# Editing a minibinder against a Phaeodactylibacter xiamenensis protein

Target sequence: MIFDVHQTRDGFIWIATKDGLNRYDGYRFEVFTNDSFDPFSIVSNEVWSIYEDQRGWLWLASPGGLDVYLPNTGRFFHLLPDLPGTNGDMVSFAELPDGTIWLTVNGKCWKIEGATEGLKWRPKPSGHSLPFR

Starting minibinder, 92 residues: SFEIVLFPLGISYADLVRRIEEEGYTVEDLDRIRRKKFEPYLEYMRENATDEPNPDTLTFTPEEVEEFERETEEMMEELRRLAEEAARRRAQ

In silico complex, binder last:
Amino acid sequence: MIFDVHQTRDGFIWIATKDGLNRYDGYRFEVFTNDSFDPFSIVSNEVWSIYEDQRGWLWLASPGGLDVYLPNTGRFFHLLPDLPGTNGDMVSFAELPDGTIWLTVNGKCWKIEGATEGLKWRPKPSGHSLPFR
Amino acid sequence: SFEIVLFPLGISYADLVRRIEEEGYTVEDLDRIRRKKFEPYLEYMRENATDEPNPDTLTFTPEEVEEFERETEEMMEELRRLAEEAARRRAQ
């Protein structure tokens, strides 16, 4: 089952499916799947939505959360472990002219911090890491 | 709105606790997560450590790398303790 198709500006065709993310270069397909032994693999085999930003980064929405693919590294990075209450129907991205990116899920909007200045790891305070102990 | 931050391990602390207590995750399972997820991610952060942010890629300060290592090691040690306790209870 195919959820989204996007041709990136560099010419690849990306296909989000229930059973992997595919990239077609005009000659061969490369299949990306979750690999529990690779922290830079996609967080879920089911991918709902693909968004290419101004830099050529790919933002991927899935039931397992939000990934970003950095093409210069060939790696996927995890940003949000779970998307709230959705099966993908109400997931969309919006990019402002200054490079700011917004994610909309089920009518609620979130600003993606650092989209114009580079993504940063923010360590969770001990309490945030364990909010309901 | 809220800040979306990196979640390097792809698994929450609460979910790992649940897996230990409810699914029988062992110290060996936690050691596998350390070797396959934490250590490669830490190595990536060290290789990309810099005090000069670059908006075209993912950057980390050396201080952020040290903090990530310290906090993750503390978390893994706590999880190891929980797994050892759970294993002792199952053996009784």
């Amino acid at each position: 089952m195919i959820f989204d198709v996007h041709q990136t500006r560099d010419g690849f065709i990306w296909i989000a499916t229930k059973d992997g993310l595919n990239r077609y270069d005009g000659y061969r397909f490369e299949v990306f799947t979750n690999d529990s032994f690779d922290p830079f693999s996609i967080v879920s085999n089911e991918v709902w939505s693909i968004y290419e930003d101004q830099r050529g980064w790919l933002w991927l929405a899935s039931p397992g959360g939000l990934d970003v693919y950095l093409p210069n590294t060939g790696r996927f990075f995890h940003l949000l472990p779970d998307l709230p209450g959705t099966n993908g129907d109400m997931v969309s991205f919006a990019e402002l002219p200054d490079g700011t990116i917004w994610l909309t899920v089920n009518g609620k909007c979130w600003k993606i911090e650092g989209a114009t200045e580079g993504l940063k790891w923010r360590p969770k305070p001990s309490g945030h890491s364990l909010p309901f102990r | 709105s809220f800040e979306i931050v990196l979640f390097p391990l792809g698994i929450s602390y609460a979910d790992l606790v649940r897996r230990i207590e409810e699914e029988g995750y062992t110290v060996e399972d936690l050691d596998r997560i350390r070797r396959k997820k934490f250590e490669p991610y830490l190595e990536y952060m060290r290789e990309n450590a810099t005090d000069e942010p670059n908006p075209d890629t993912l950057t980390f300060t050396p201080e952020e790398v040290e903090e990530f290592e310290r906090e993750t090691e503390e978390m893994m040690e706590e999880l190891r303790r929980l797994a050892e306790e759970a294993a002792r209870r199952r053996a009784q």

The target was a two component regulator three Y domain-containing protein from Phaeodactylibacter xiamenensis, possibly just one domain of it. The binder's first strand and adjoining loop lay against target residues His78, Leu79 and Pro81. Its second helix covered the target's Phe37, Pro39, Phe40 and Phe77, while several binder side chains gathered around target Trp121. All structures and binding outcomes here were computed, and none was checked by experiment.

## The first strand, loops and helical contacts

The starting sequence served as the first working design. L6K replaced a binder strand leucine that rested against target Leu79 and Trp121. The design underperformed in silico and had no reliable bound pose, probably because a charged amine suited those nonpolar neighbors poorly.

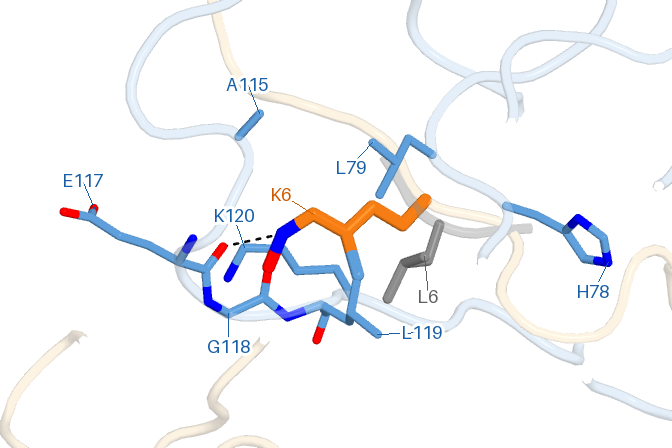
L6K near target His78, Leu79 and Leu119, with the old side chain gray, the new one orange and target residues blue. Dashes in these pictures mark polar contacts in a single prediction; a bond that most other predictions lack is treated as absent in the text.

P55R changed a binder loop proline that touched target Glu117 and hydrogen-bonded through its backbone to target Arg55. It underperformed in the models, with its placement uncertain. Proline's rigidity may have shaped the loop, or the arginines may have repelled each other.

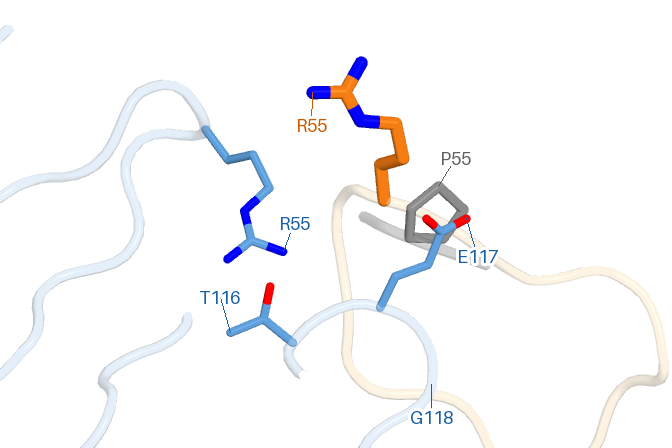
P55R beside target Arg55 and Glu117.

In the binder's second helix, Y41R removed a ring that lay against target Phe40 and Phe77. This design underperformed badly in silico, and no convincing complex emerged. A flexible, charged arginine was likely a poor substitute within an aromatic cluster.

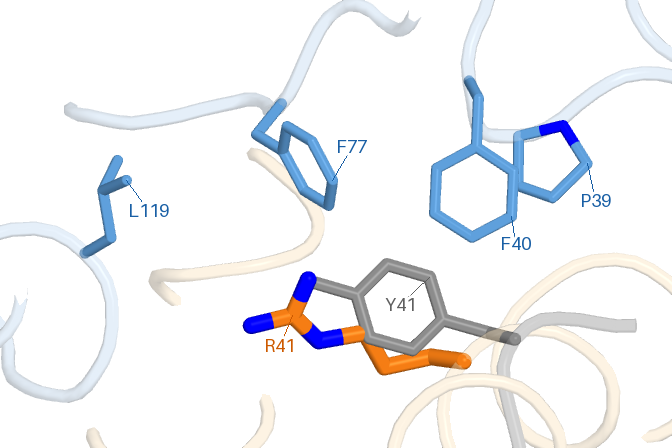
Y41R with target Pro39, Phe40 and Phe77.

E64V altered a third-helix glutamate that leaned on target Trp121. The computed result fell below the working design, without a dependable pose. The contacts offered no clear explanation, although valine is shorter and less comfortable in helices.

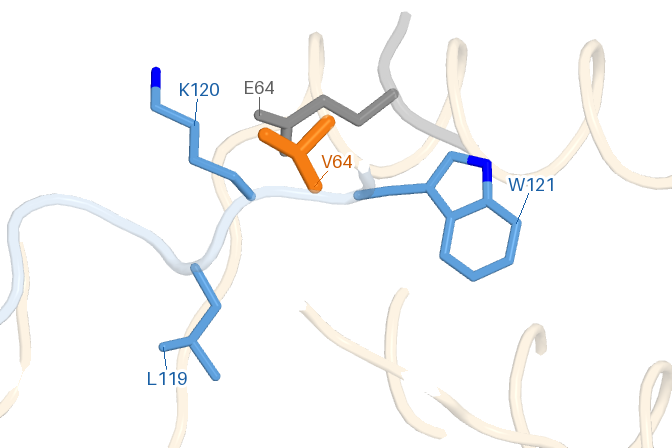
E64V near target Lys120 and Trp121.

Binder Tyr44, in the second helix, spanned target Phe40, Arg75 and Phe77 before the edit Y44L. The design underperformed by a wide margin in silico and could not be placed reliably. Hydrophobicity alone apparently could not replace the ring's reach and flat face.

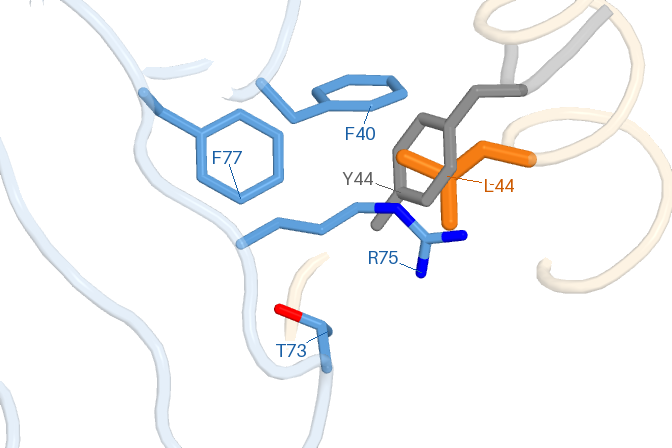
Y44L among target Phe40, Arg75 and Phe77.

P8E put glutamate in the loop after the binder's first strand, where proline had met target Trp121. Predicted performance dropped steeply, leaving the binding mode unclear. Proline often sits well against tryptophan, and the edit plausibly sacrificed both that fit and the loop's stiffness.

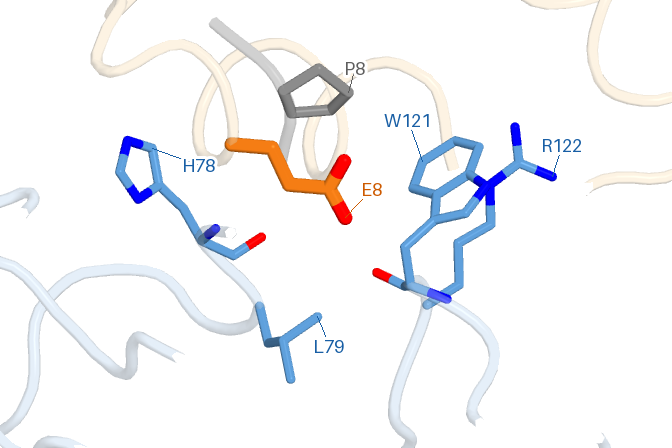
P8E near target His78, Leu79 and Trp121.

L6R returned to the strand leucine touching target Leu79 and Trp121. It underperformed in silico and gave no trustworthy pose. Together with lysine, this suggested that positive charge was unwelcome here.

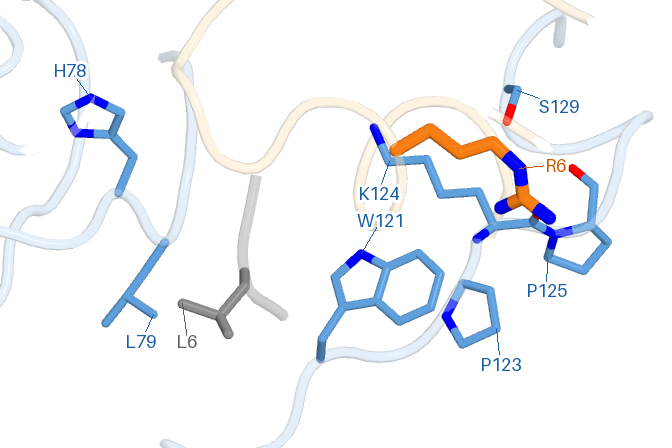
L6R overlaid on the earlier pose, with target Leu79 and Trp121.

R32Y exchanged a second-helix arginine that contacted target Phe37. The design underperformed computationally, and its docking was unresolved. The cause was unclear, but offering a ring to an aromatic neighbor was not enough.

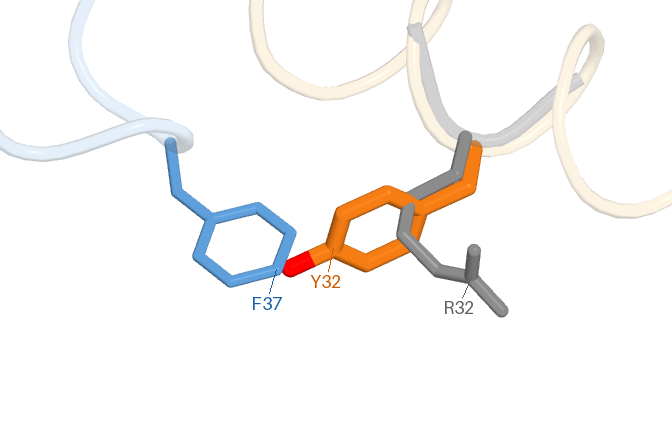
R32Y superimposed on the earlier pose beside target Phe37.

F68L shrank a third-helix phenylalanine that pressed on target Trp121. In silico it underperformed, with no well-defined complex. In this background, leucine may have covered the tryptophan less effectively.

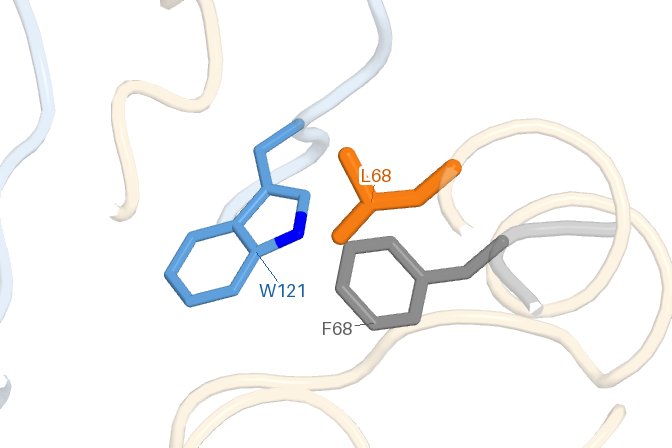
F68L next to target Trp121.

F68N placed a small polar amide at that same contact with target Trp121. This too underperformed in the predictions and lacked a credible pose, consistent with the starting design relying on the ring.

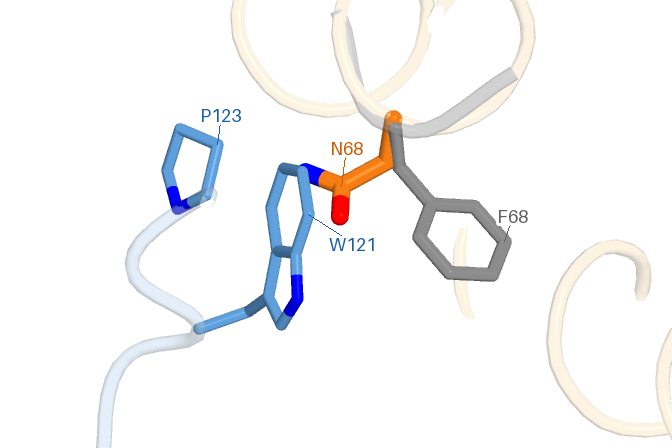
F68N overlaid on the earlier pose, with target Trp121 and Pro123.

V5F enlarged a binder strand valine that only grazed target Leu79 and Arg122. It outperformed the starting sequence in silico and became the working design. The new Phe5 reached target Trp121, so added aromatic packing was a likely reason.

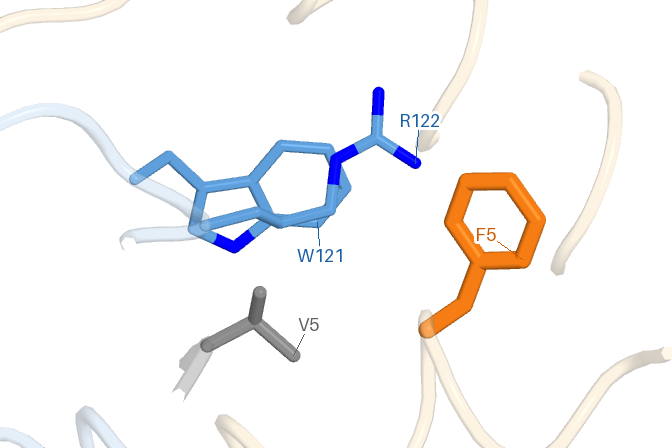
V5F near target Trp121 and Arg122, with the old binder laid onto the new pose.

## The second helix and the target's phenylalanines

With V5F in place, Y44V shortened the binder tyrosine then touching target Phe40 and Phe77. The design underperformed in the models. The binder shifted, and Val44 kept Phe40 but lost Phe77. As with leucine, a smaller aliphatic group seemed unable to bridge the patch.

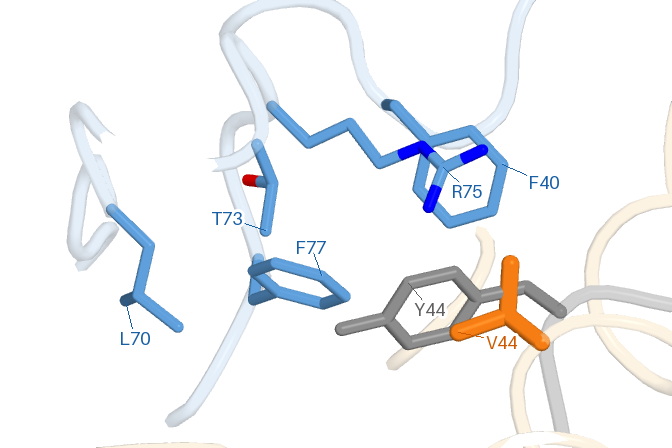
Y44V facing target Phe40, Arg75 and Phe77.

K36E reversed the charge of a second-helix lysine lying against target Phe37. It underperformed in silico. Glu36 still touched Phe37, so the contacts did not explain the loss, though aspartates in that target loop might have disfavored another acid.

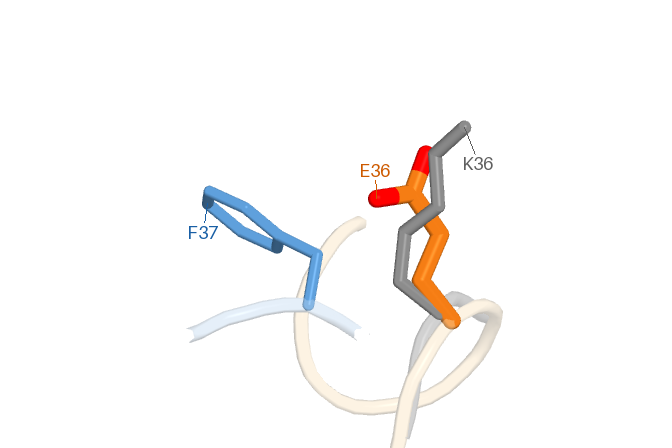
K36E alongside target Phe37.

Next door, K37V replaced a binder lysine that met target Ser36 and Pro39. This design outperformed the working design computationally, and the edit was carried forward with V5F. Val37 settled against target Phe37 and Pro39, a nonpolar surface that probably suited it better. The pose also moved, bringing binder Phe2 onto target Trp110 and binder Ile4 onto target Leu79 and Ile112.

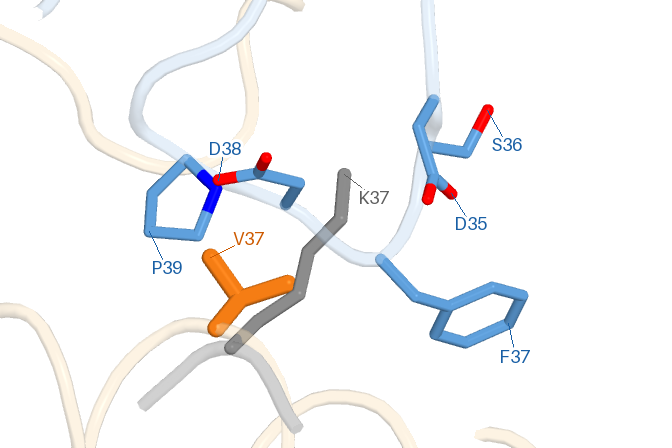
K37V with target Ser36, Phe37 and Pro39.

## The strand edge and the surroundings of Trp121

F7S changed the loop residue just past the binder's first strand, which by then only brushed target His78. The design outperformed in silico, making V5F/F7S/K37V the working design. Ser7 touched target Leu80 and restored the backbone hydrogen bond to His78 seen at the start. Backbone bonds also formed from binder Glu3 to target Asp82 and from binder Phe5 to target Leu80, while binder Phe2 reached target Leu83. Removing the bulky ring probably let the strands pair more closely.

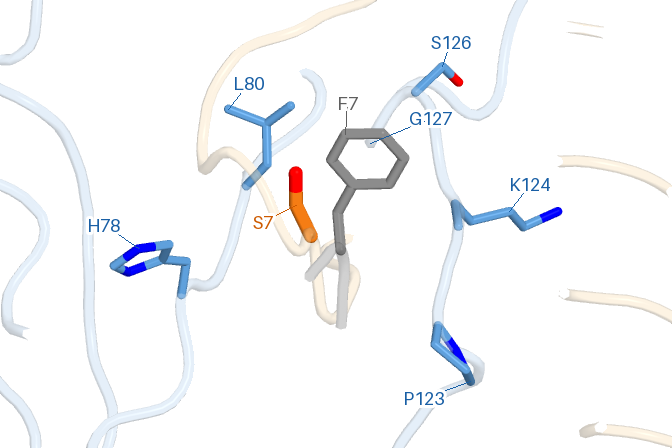
F7S near target His78 and Leu80.

L6F enlarged the binder strand leucine, now nestled among target Phe77, Leu79 and Trp121. Predicted performance was about level, so leucine stayed. Phe6 retained those partners, reached target Pro123 and made backbone hydrogen bonds with target Arg122 and Lys124. Binder Ile4 traded target Ile112 for Trp110 and Trp121, and binder Phe68 met target Lys124. The site apparently tolerated a larger hydrophobe without profiting from the added contacts.

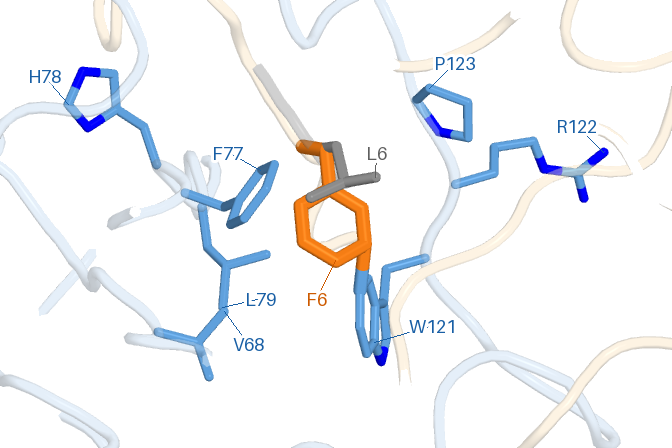
L6F among target Phe77, Leu79, Trp121 and Pro123.

S12A removed the hydroxyl from a binder loop serine that skimmed target Leu80, Ser126 and His128. It roughly matched the working design in silico and was not kept. Ala12 still made only glancing contact with Leu80 and Ser126, suggesting a peripheral position.

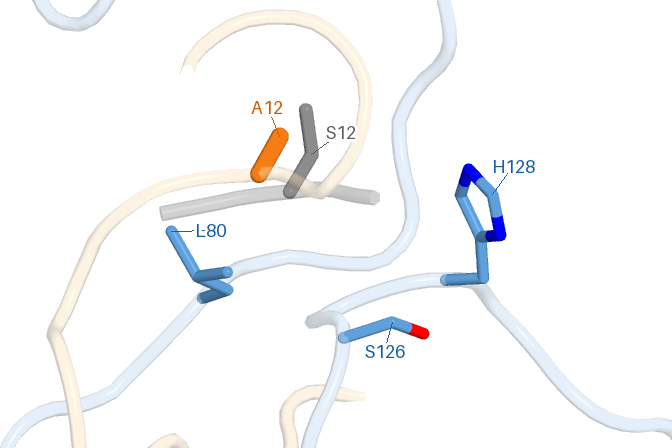
S12A near target Leu80, Ser126 and His128.

F68L was then made in the working design, where this third-helix phenylalanine had no persistent target partner. The computed outcome was essentially unchanged, and Phe68 remained. Leu68 contacted target Trp121 and Pro123, while binder Tyr41, Leu42 and Met45 also gained contact with Trp121. The same edit had hurt the starting design, so the ring probably mattered less once the interface had rearranged.

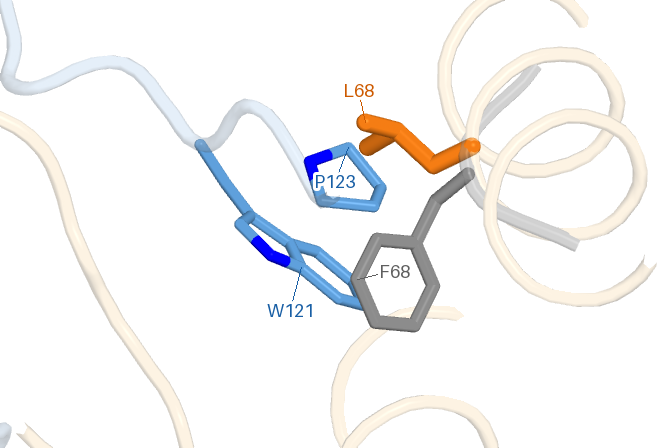
F68L beside target Trp121 and Pro123, with the old binder laid onto the new pose.

## The whole interface

The best design was V5F/F7S/K37V, which far outperformed the start in silico and had a confidently predicted interface.

Final sequence: SFEIFLSPLGISYADLVRRIEEEGYTVEDLDRIRRKVFEPYLEYMRENATDEPNPDTLTFTPEEVEEFERETEEMMEELRRLAEEAARRRAQ

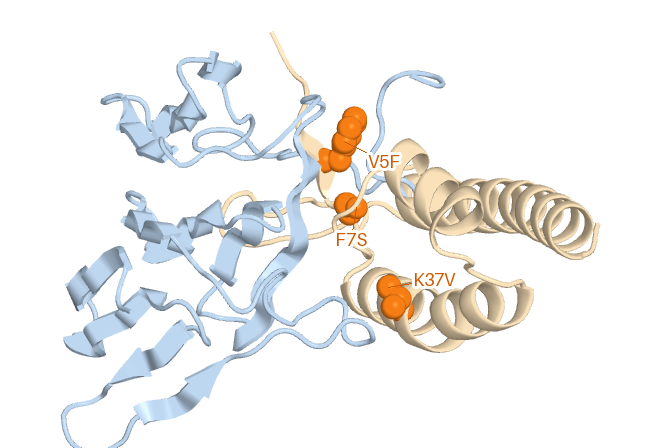
The final complex, with the target pale blue, the binder pale orange and side chains differing from the start as orange spheres.

The predictions favored a binder strand paired with the target's backbone, joining binder Glu3, Phe5 and Ser7 to target Asp82, Leu80 and His78, respectively. Small serine was preferred over phenylalanine at position 7. Phenylalanine beat valine at 5, although its contact with target Trp121 did not persist. Binder Phe2, Ile4 and Leu6 supplied nonpolar packing, with position 6 accepting leucine or phenylalanine but disfavoring lysine and arginine.

On the binder's second helix, the models favored tyrosines at 41 and 44 over the target patch around Phe40 and Phe77, which binder Leu58 also touched. They preferred a compact hydrophobe at 37, with binder Arg32 and Lys36 retained beside target Phe37.

The main edits to avoid were Y41R, Y44L and P8E, which brought the largest predicted losses. Y44V, R32Y, K36E, P55R and E64V were also disfavored. Binder Pro8, Pro55 and Glu64 lay outside the final contacts and were edited only in the starting design, so their value, like that of Phe68, may have depended on the pose.